The target is a STAS domain-containing protein from Thalassotalea euphylliae.

Target sequence: MSTSSAILNVAHGKFQLAIEDDILSIVLRGEANEQSAAKYIDCVATQVNKLSHKPFGILIDTSGFRGATPGAFEVSNRYNKQLLNMPSFAGKAVVCSPSTSAIYNISVAQQQHAQQQVEQGLQKQFNDTASASQWLRQQIIERY

Starting antibody Fv, numbered sequentially along each chain: VH: QVQLQQSGAELVRPGTSVKISCKASGYNLTYAFIGWVKQRPGHGLEWIGDILLKTGYENYNEKFKGKATLTADTSSSTAYMQLSSLTSEDSAVYFCATEYRGNDYWGQGTTLTVSS VL: DIQMTQSSSSFSVSLGDRTTITCKASEDVYGMVAWFQQKPGNAPRLLISGADNLQTGVPSRFSGSGSGKDYTLSITSLQTEDVATYYCQQYFDYPRTFGGGTKLEIK

A model of the two together, with the target as the first chain:
Amino acid sequence: MSTSSAILNVAHGKFQLAIEDDILSIVLRGEANEQSAAKYIDCVATQVNKLSHKPFGILIDTSGFRGATPGAFEVSNRYNKQLLNMPSFAGKAVVCSPSTSAIYNISVAQQQHAQQQVEQGLQKQFNDTASASQWLRQQIIERY
Amino acid sequence: QVQLQQSGAELVRPGTSVKISCKASGYNLTYAFIGWVKQRPGHGLEWIGDILLKTGYENYNEKFKGKATLTADTSSSTAYMQLSSLTSEDSAVYFCATEYRGNDYWGQGTTLTVSS
Amino acid sequence: DIQMTQSSSSFSVSLGDRTTITCKASEDVYGMVAWFQQKPGNAPRLLISGADNLQTGVPSRFSGSGSGKDYTLSITSLQTEDVATYYCQQYFDYPRTFGGGTKLEIK
């Protein structure tokens, strides 16, 4: 498999995308607004469309994430609900530090679709990338 | 190969209910969503809703809540759509469909005729 | 609901010519657009997903493009087997919605 990666800078925040072993890895940095969230969804949806021929996972590293406006969460949640309906989507692993876990959990609790992903075993939190990747690889195998 | 087989055509009276089946085969579709689409002559395509075979998790077009009820039998890989309180507006061809590895697969369609 | 508008209900096109079918969404759908082909008596067939991803087994004369609210399906070198009705669909948000369809006919 060829290695591929993308780095995209947005007006109010930074994110990086990379693909390895059918996992789309995302690093979030800074704050997001509606404009930066739209760019983020464009980039993510493009990569997901390329991955969706096989089971795939998403790994999100939120250690540098500082929050988002309500409009940014709205755009993201509309897209995230669609992931529940993608049969090749195996799950989303969220890597948090202790301090960002609380911020992320509060944000998730405000949004019904994110709660549904957790309840269906499609989303899980981790303290490190290695554990997150291991879980995703197992989820991918179960979709085969 | 992935196949979706729907139950046969139905001729029913107004005010009754009908249940259309969609049996999936060809590989493990446990994690698949089975979607349902309505097509009346001259009216194009309308998405009714979908259901996850593994858990029975449902999504509905609000327009069809109360009209359509989706269920699934995971052990037989079969999805069902029940249409209630039938009127002539419910006369249509109904398709089930699923997606596997980026390709779509459709049932053959079930023609429903609601006639007094 | 996100409305998908196909401005033409039908086109008449000569064999071998290029044609373009357009679809406009009532709000941004972020490239989450599919195109379906349907021939009389048959179920729809997916041609394009993600606005521009050609499905396996679909002839290369089909292509898709677009962003934001505006999406197109193009057919180059039209063949007799391309006579069908074509539907766009957005799948960015619920409910998934189809355009009204565009019937493609040969002159």
């Amino acid at each position: 498999m060829s290695t591929s990666s993308a780095i995209l800078n947005v007006a109010h925040g930074k994110f990086q995308l990379a693909i390895e072993d059918d996992i789309l890895s995302i690093v979030l940095r800074g704050e997001a607004n509606e404009q930066s969230a739209a760019k983020y969804i464009d980039c993510v949806a493009t990569q997901v469309n390329k991955l969706s021929h096989k089971p795939f996972g998403i790994l999100i590293d939120t250690s540098g994430f500082r929050g988002a406006t309500p409009g940014a969460f709205e755009v993201s949640n509309r897209y995230n609900k669609q992931l529940l309906n993608m049969p090749s989507f195996a799950g989303k692993a969220v890597v948090c530090s202790p301090s960002t876990s609380a911020i992320y959990n509060i944000s998730v609790a405000q949004q019904q679709h994110a709660q549904q992903q957790v309840e269906q075993g499609l989303q899980k939190q981790f303290n490190d990338t290695a554990s997150a990747s291991q879980w995703l690889r197992q989820q991918i195998i179960e979709r085969y | 190969q992935v196949q979706l087989q729907q139950s046969g055509a139905e001729l029913v009276r107004p005010g009754t209910s009908v249940k259309i089946s969609c049996k999936a085969s060809g590989y493990n579709l446990t994690y698949a969503f089975i979607g349902w689409v309505k097509q009346r002559p001259g009216h194009g395509l309308e998405w009714i809703g979908d259901i996850l075979l593994k858990t029975g998790y449902e999504n509905y077009n609000e327009k069809f809540k109360g009209k359509a009820t989706l269920t699934a039998d995971t052990s037989s890989s079969t999805a069902y759509m029940q249409l209630s309180s039938l009127t002539s507006e419910d006369s249509a061809v109904y398709f089930c469909a699923t997606e596997y590895r980026g390709n779509d697969y459709w049932g053959q369609g079930t023609t429903l005729t609601v006639s007094s | 609901d996100i409305q998908m508008t196909q401005s033409s209900s039908s086109f008449s096109v000569s064999l071998g010519d290029r044609t373009t079918i357009t679809c406009k969404a009532s709000e941004d759908v972020y490239g989450m657009v599919a195109w379906f082909q349907q021939k009389p008596g048959n179920a729809p067939r997916l041609l394009i997903s993600g606005a521009d991803n050609l499905q396996t087994g679909v002839p290369s004369r089909f292509s898709g493009s677009g962003s934001g609210k505006d999406y197109t399906l193009s057919i180059t070198s039209l063949q007799t087997e391309d006579v069908a009705t074509y539907y766009c669909q957005q799948y960015f948000d619920y409910p998934r919605t189809f355009g009204g369809g565009t019937k493609l006919e040969i002159k």

All structures and outcomes here come from computational predictions of the interface, not from measurements.

## Trial 1

What happens with alanine in place of heavy Tyr31, lysine in place of heavy Gly102 and threonine in place of light Tyr94?

Prediction: Computed binding goes down, and no reliable pose emerges. In the parent sequence, heavy Tyr31 (CDR-H1) rests against target Arg143, while light Tyr94 (CDR-L3) hydrogen-bonds to target Asn85. Smaller side chains may forfeit that support.

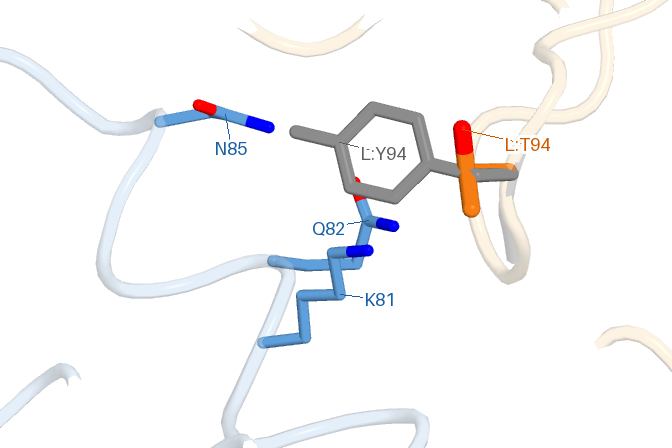
Threonine (orange) in place of light Tyr94 (gray), overlaid on the parent pose beside target Lys81, Gln82 and Asn85 (blue). Each close-up shows one of several predicted models, with close polar atoms joined by dashes; a bond that most other predictions lack is treated as absent in the text.

## Trial 2

What about arginine in place of both heavy Tyr57 and light Asn53, histidine in place of heavy Arg101 and leucine in place of light Phe92?

Prediction: The variant strongly outperforms in silico and becomes the parent sequence. Two marginal contacts become close packing: heavy His101 (CDR-H3) against target Pro55 and Tyr144, and light Arg53 (CDR-L2) against target His53. Heavy Arg57 (CDR-H2) hydrogen-bonds to target Gln120, and light Leu92 (CDR-L3) touches target Gln82. Engaging the target's loops may outweigh the aromatic packing given up.

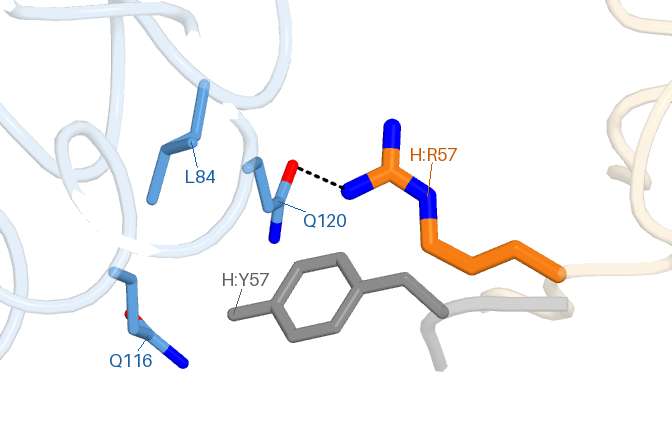
Arginine in place of heavy Tyr57, with target Leu84, Gln116 and Gln120.

## Trial 3

How does the binder fare with proline in place of both heavy Tyr31 and Phe33, and serine in place of light Leu92?

Prediction: Predicted binding is sharply reduced, leaving the pose uncertain. The replaced residues cover target Glu142, Arg143, Pro87 and Gln82. Besides removing aromatic surface, the prolines could distort the CDR-H1 backbone.

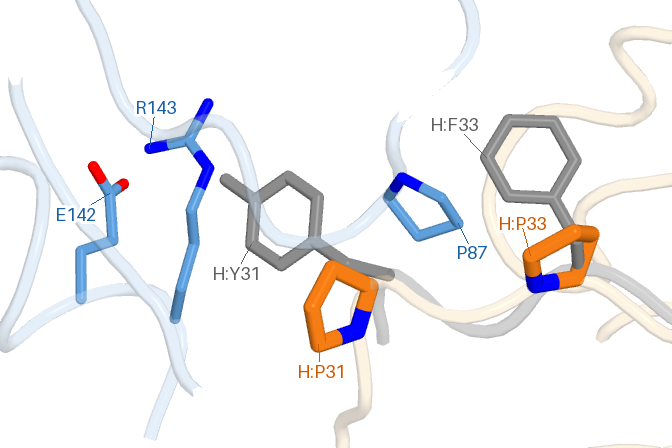
Prolines in place of heavy Tyr31 and Phe33, overlaid on the parent pose near target Pro87, Glu142 and Arg143.

## Trial 4

Within light CDR-L3, what follows from glutamate in place of Asp93, phenylalanine in place of Tyr94 and histidine in place of Arg96?

Prediction: The set is predicted to be very damaging, with no dependable placement on the target. Light Arg96 ordinarily hydrogen-bonds to the backbone of target Asn85, which the shorter histidine may not reach, though no substitution is isolated.

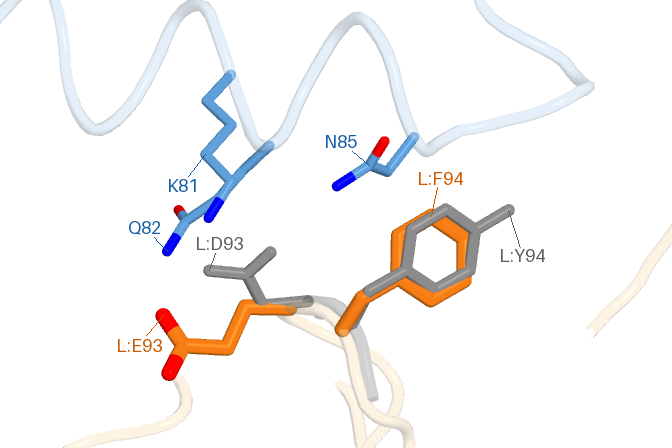
Glutamate and phenylalanine in place of light Asp93 and Tyr94, overlaid on the parent pose near target Lys81, Gln82 and Asn85.

## Trial 5

What comes of tyrosine in place of heavy Phe33 and lysine in place of heavy Tyr100?

Prediction: Computed binding goes up substantially, and both carry forward. Heavy Tyr33 keeps a ring against target Pro87, while heavy Lys100 (CDR-H3) only grazes target Arg143 and Tyr144. Light Asp93 gains a salt bridge to target Lys81, but heavy Asn28 loses a hydrogen bond. These contacts do not explain so large a gain.

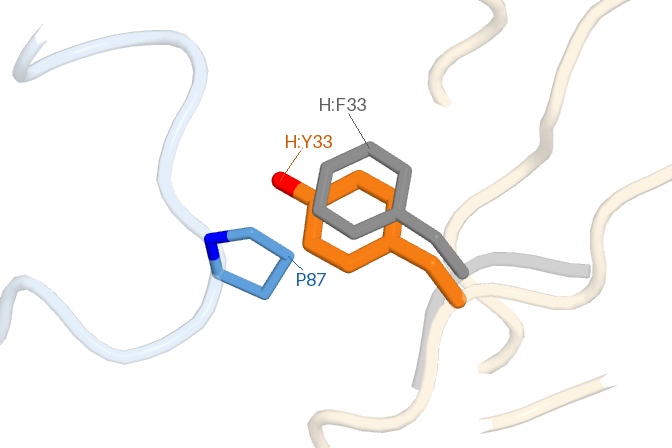
Tyrosine in place of heavy Phe33, beside target Pro87.

## Trial 6

What if the light chain takes leucine in place of both Tyr30 and Met32, phenylalanine in place of Leu92 and asparagine in place of Tyr94?

Prediction: This is predicted to impair binding severely, and the pose is unreliable. In the parent's CDR-L1, Tyr30 lies against target Asp42 and Ala45, and Met32 against target Asn49 and Met86. Branched leucines may fit this largely helical surface poorly.

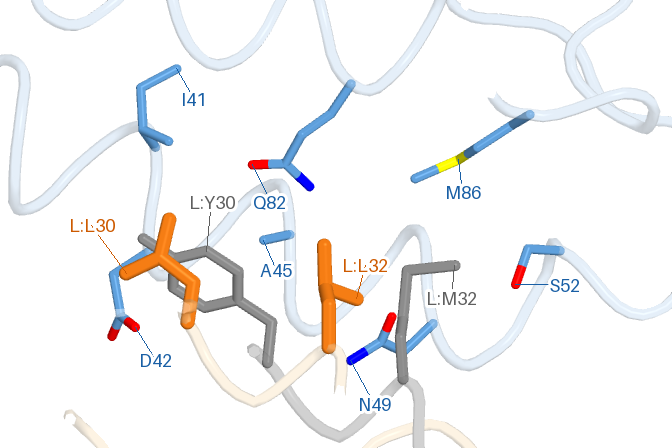
Leucines in place of light Tyr30 and Met32, with target Asp42, Ala45, Asn49 and Met86.

## Trial 7

What results from lysine in place of heavy Tyr33, histidine in place of heavy Arg57, phenylalanine in place of light Tyr30 and leucine in place of light Met32?

Prediction: The variant greatly underperforms in silico and cannot be placed confidently. The replaced residues reach target Pro87, Gln120, Asp42 and Asn49, respectively, so both chains may lose footholds at once.

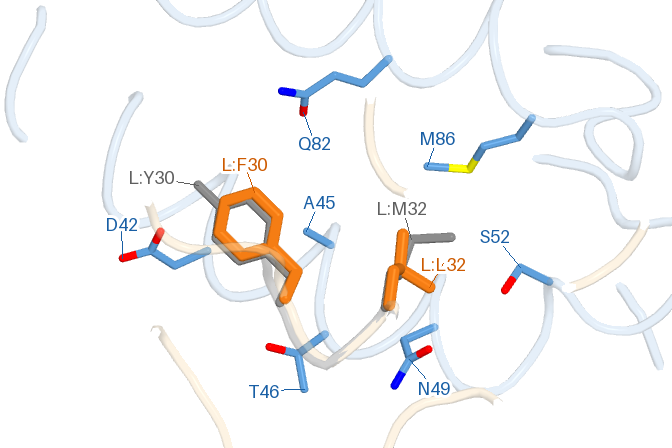
Phenylalanine and leucine in place of light Tyr30 and Met32, overlaid on the parent pose near target Asp42, Ala45 and Asn49.

## Trial 8

How about asparagine in place of heavy Thr55, glutamate in place of light Asp93 and proline in place of light Tyr94?

Prediction: Predicted binding is improved, giving a new parent sequence. Light Glu93 shifts its salt bridge from target Lys81 to Arg78 and hydrogen-bonds to target Gln82. Light Pro94 stays against target Asn85, which gains hydrogen bonds from heavy Arg57 and Asn59. Heavy Asn55 (CDR-H2) makes no consistent contact here. The same glutamate appears in trial 4, so its companions evidently matter.

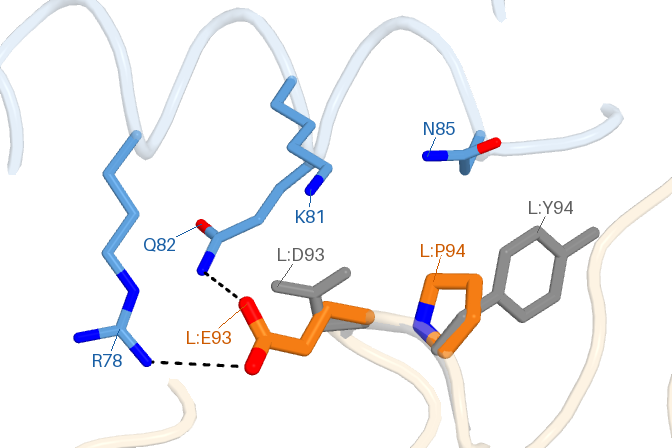
Glutamate and proline in place of light Asp93 and Tyr94, with target Arg78, Lys81, Gln82 and Asn85.

## Trial 9

What is the effect of serine in place of heavy Asn103 and lysine in place of light Tyr91?

Prediction: The pair is predicted to be advantageous and is kept. Neither new CDR3 residue holds a target contact, so the effect may be indirect. Elsewhere, heavy Tyr27 settles against target Tyr144, and heavy Asn28 hydrogen-bonds to the target backbone at Glu142 and Tyr144.

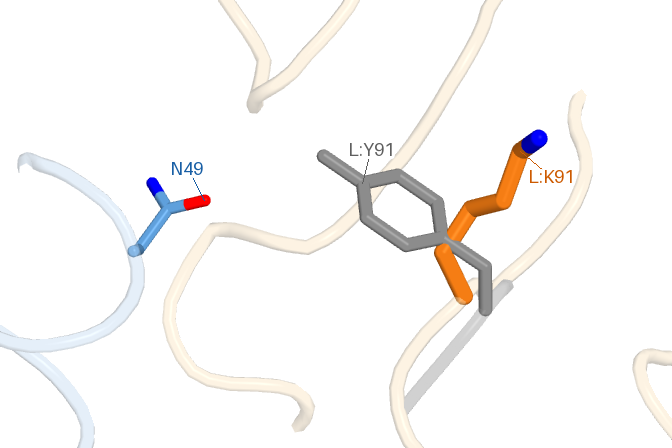
Lysine in place of light Tyr91, with target Asn49.

## Trial 10

What happens with threonine in place of heavy Tyr31 and phenylalanine in place of light Tyr30?

Prediction: Computed binding goes down. Heavy Thr31 still touches target Arg143 but loses target Glu142, and the contacts just gained by heavy Tyr27 and Asn28 disappear. Light Phe30 keeps its packing but has no hydroxyl to bond with target Asp42. Either substitution could be responsible.

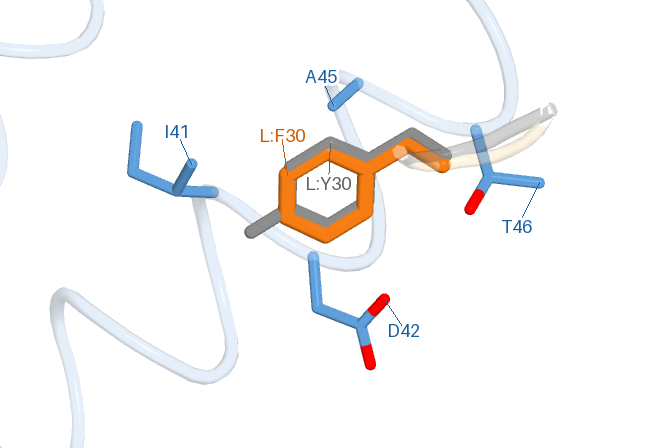
Phenylalanine in place of light Tyr30, with target Asp42 and Ala45.

## Trial 11

What about lysine in place of heavy Tyr27 and tyrosine in place of light Glu93?

Prediction: Together they are predicted to impair binding. Heavy Lys27 gives up the packing against target Tyr144. Light Tyr93 remains against target Gln82 without the hydrogen bond and, being neutral, cannot form a salt bridge with target Arg78.

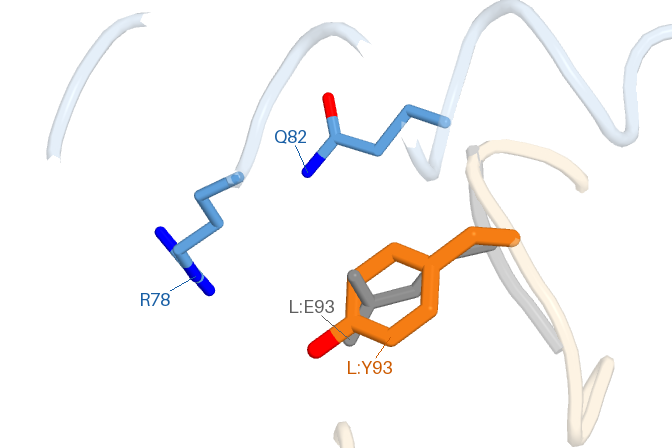
Tyrosine in place of light Glu93, with target Arg78 and Gln82.

## Trial 12

What follows from phenylalanine in place of heavy Tyr33 and aspartate in place of light Glu93?

Prediction: Predicted binding is essentially unchanged, and the parent sequence stays. Heavy Phe33 loses a hydrogen bond to the backbone of target Leu84 but still covers target Asn85 and Pro87. Light Asp93 pairs with target Lys81 instead of Arg78. Having a ring and an acid seems to matter more than which ones.

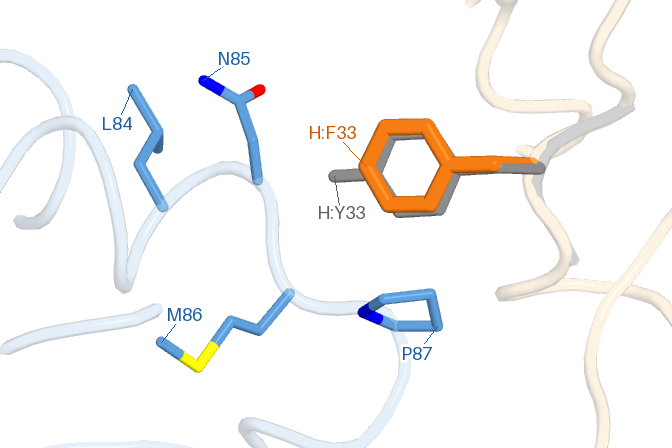
Phenylalanine in place of heavy Tyr33, with target Leu84, Asn85 and Pro87.

## Trial 13

How does the binder fare with methionine in place of heavy Tyr31, arginine in place of heavy Lys100, tyrosine in place of light Glu93 and leucine in place of light Pro94?

Prediction: It underperforms in silico. Heavy Met31 loses target Glu142, and light Tyr93 merely leans on target Arg78 where there was a salt bridge. Heavy Arg100 remains peripheral. A new backbone hydrogen bond from light Leu94 to target Gln82 apparently cannot compensate.

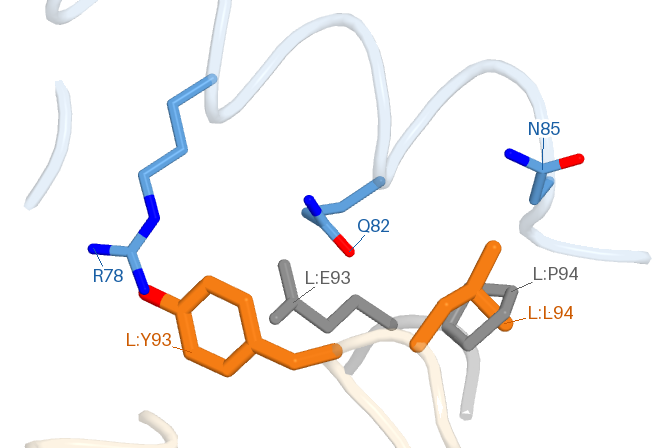
Tyrosine and leucine in place of light Glu93 and Pro94, with target Arg78, Gln82 and Asn85.

## Trial 14

What comes of isoleucine in place of heavy His101 and leucine in place of light Glu93?

Prediction: Computed binding goes down steeply. Heavy Ile101 touches target His53, Lys54, Pro55 and Ser88 but leaves target Tyr144. Light Leu93 loses the polar bonds to target Arg78 and Gln82. Added nonpolar contact seems a poor exchange for these specific interactions.

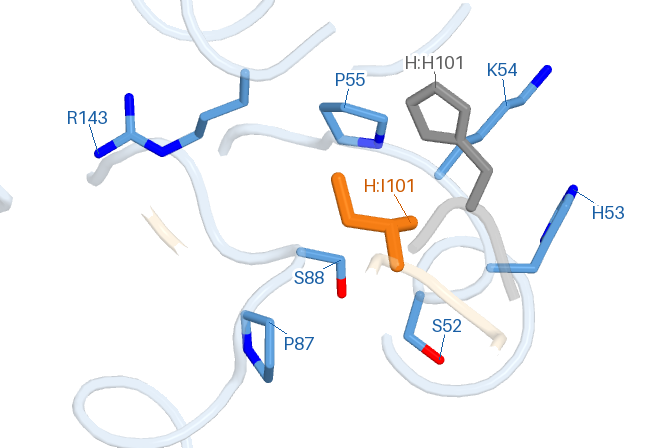
Isoleucine in place of heavy His101, with target His53, Lys54, Pro55 and Ser88.

## Trial 15

What results from asparagine in place of heavy Gly102 and aspartate in place of light Glu27?

Prediction: The pair is predicted to be tolerated, with little change, and is not carried forward. Heavy Asn102 (CDR-H3) preserves the backbone-to-backbone hydrogen bond with target His53 and adds packing there. Light Asp27 (CDR-L1), though shorter, keeps the salt bridge to target Arg78.

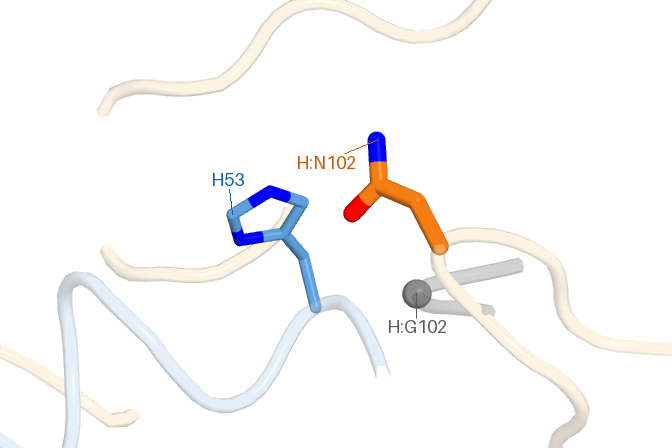
Asparagine in place of heavy Gly102, beside target His53.

## What the predictions favor

The best design combines trials 2, 5, 8 and 9, and its predicted binding is greatly improved over the start.

Final sequence: VH: QVQLQQSGAELVRPGTSVKISCKASGYNLTYAYIGWVKQRPGHGLEWIGDILLKNGRENYNEKFKGKATLTADTSSSTAYMQLSSLTSEDSAVYFCATEKHGSDYWGQGTTLTVSS VL: DIQMTQSSSSFSVSLGDRTTITCKASEDVYGMVAWFQQKPGNAPRLLISGADRLQTGVPSRFSGSGSGKDYTLSITSLQTEDVATYYCQQKLEPPRTFGGGTKLEIK

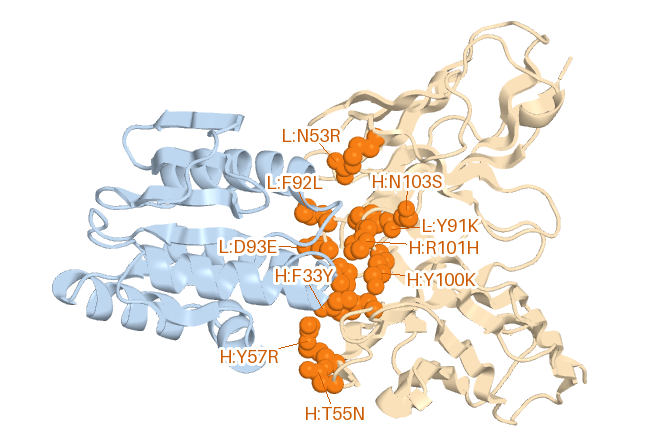
The final complex, with the target pale blue, the binder pale orange and side chains that differ from the start as orange spheres.

On the heavy chain, the predictions favor Tyr27, Asn28 and Tyr31 along target Glu142 to Tyr144, an aromatic ring at position 33 against target Pro87, and His101 against target Pro55 and Tyr144. Polar side chains at heavy 55, 57 and 59 supply the final model's hydrogen bonds around target Asn85 and Gln120.

On the light chain, they favor acids at 27 and 93 facing target Arg78 or Lys81, Tyr30 bonding to target Asp42, and flexible Met32 against target Asn49 and Met86. Long arginines at light 53 and 96 reach the target backbone, while light Leu92 and Pro94 cover target Gln82 and Asn85.

They disfavor neutral replacements at light 93, loss of the rings at heavy 27, 31, 33 or 101, and replacement of light Tyr30 or Met32. Because every trial combines substitutions, each single-position preference remains an inference.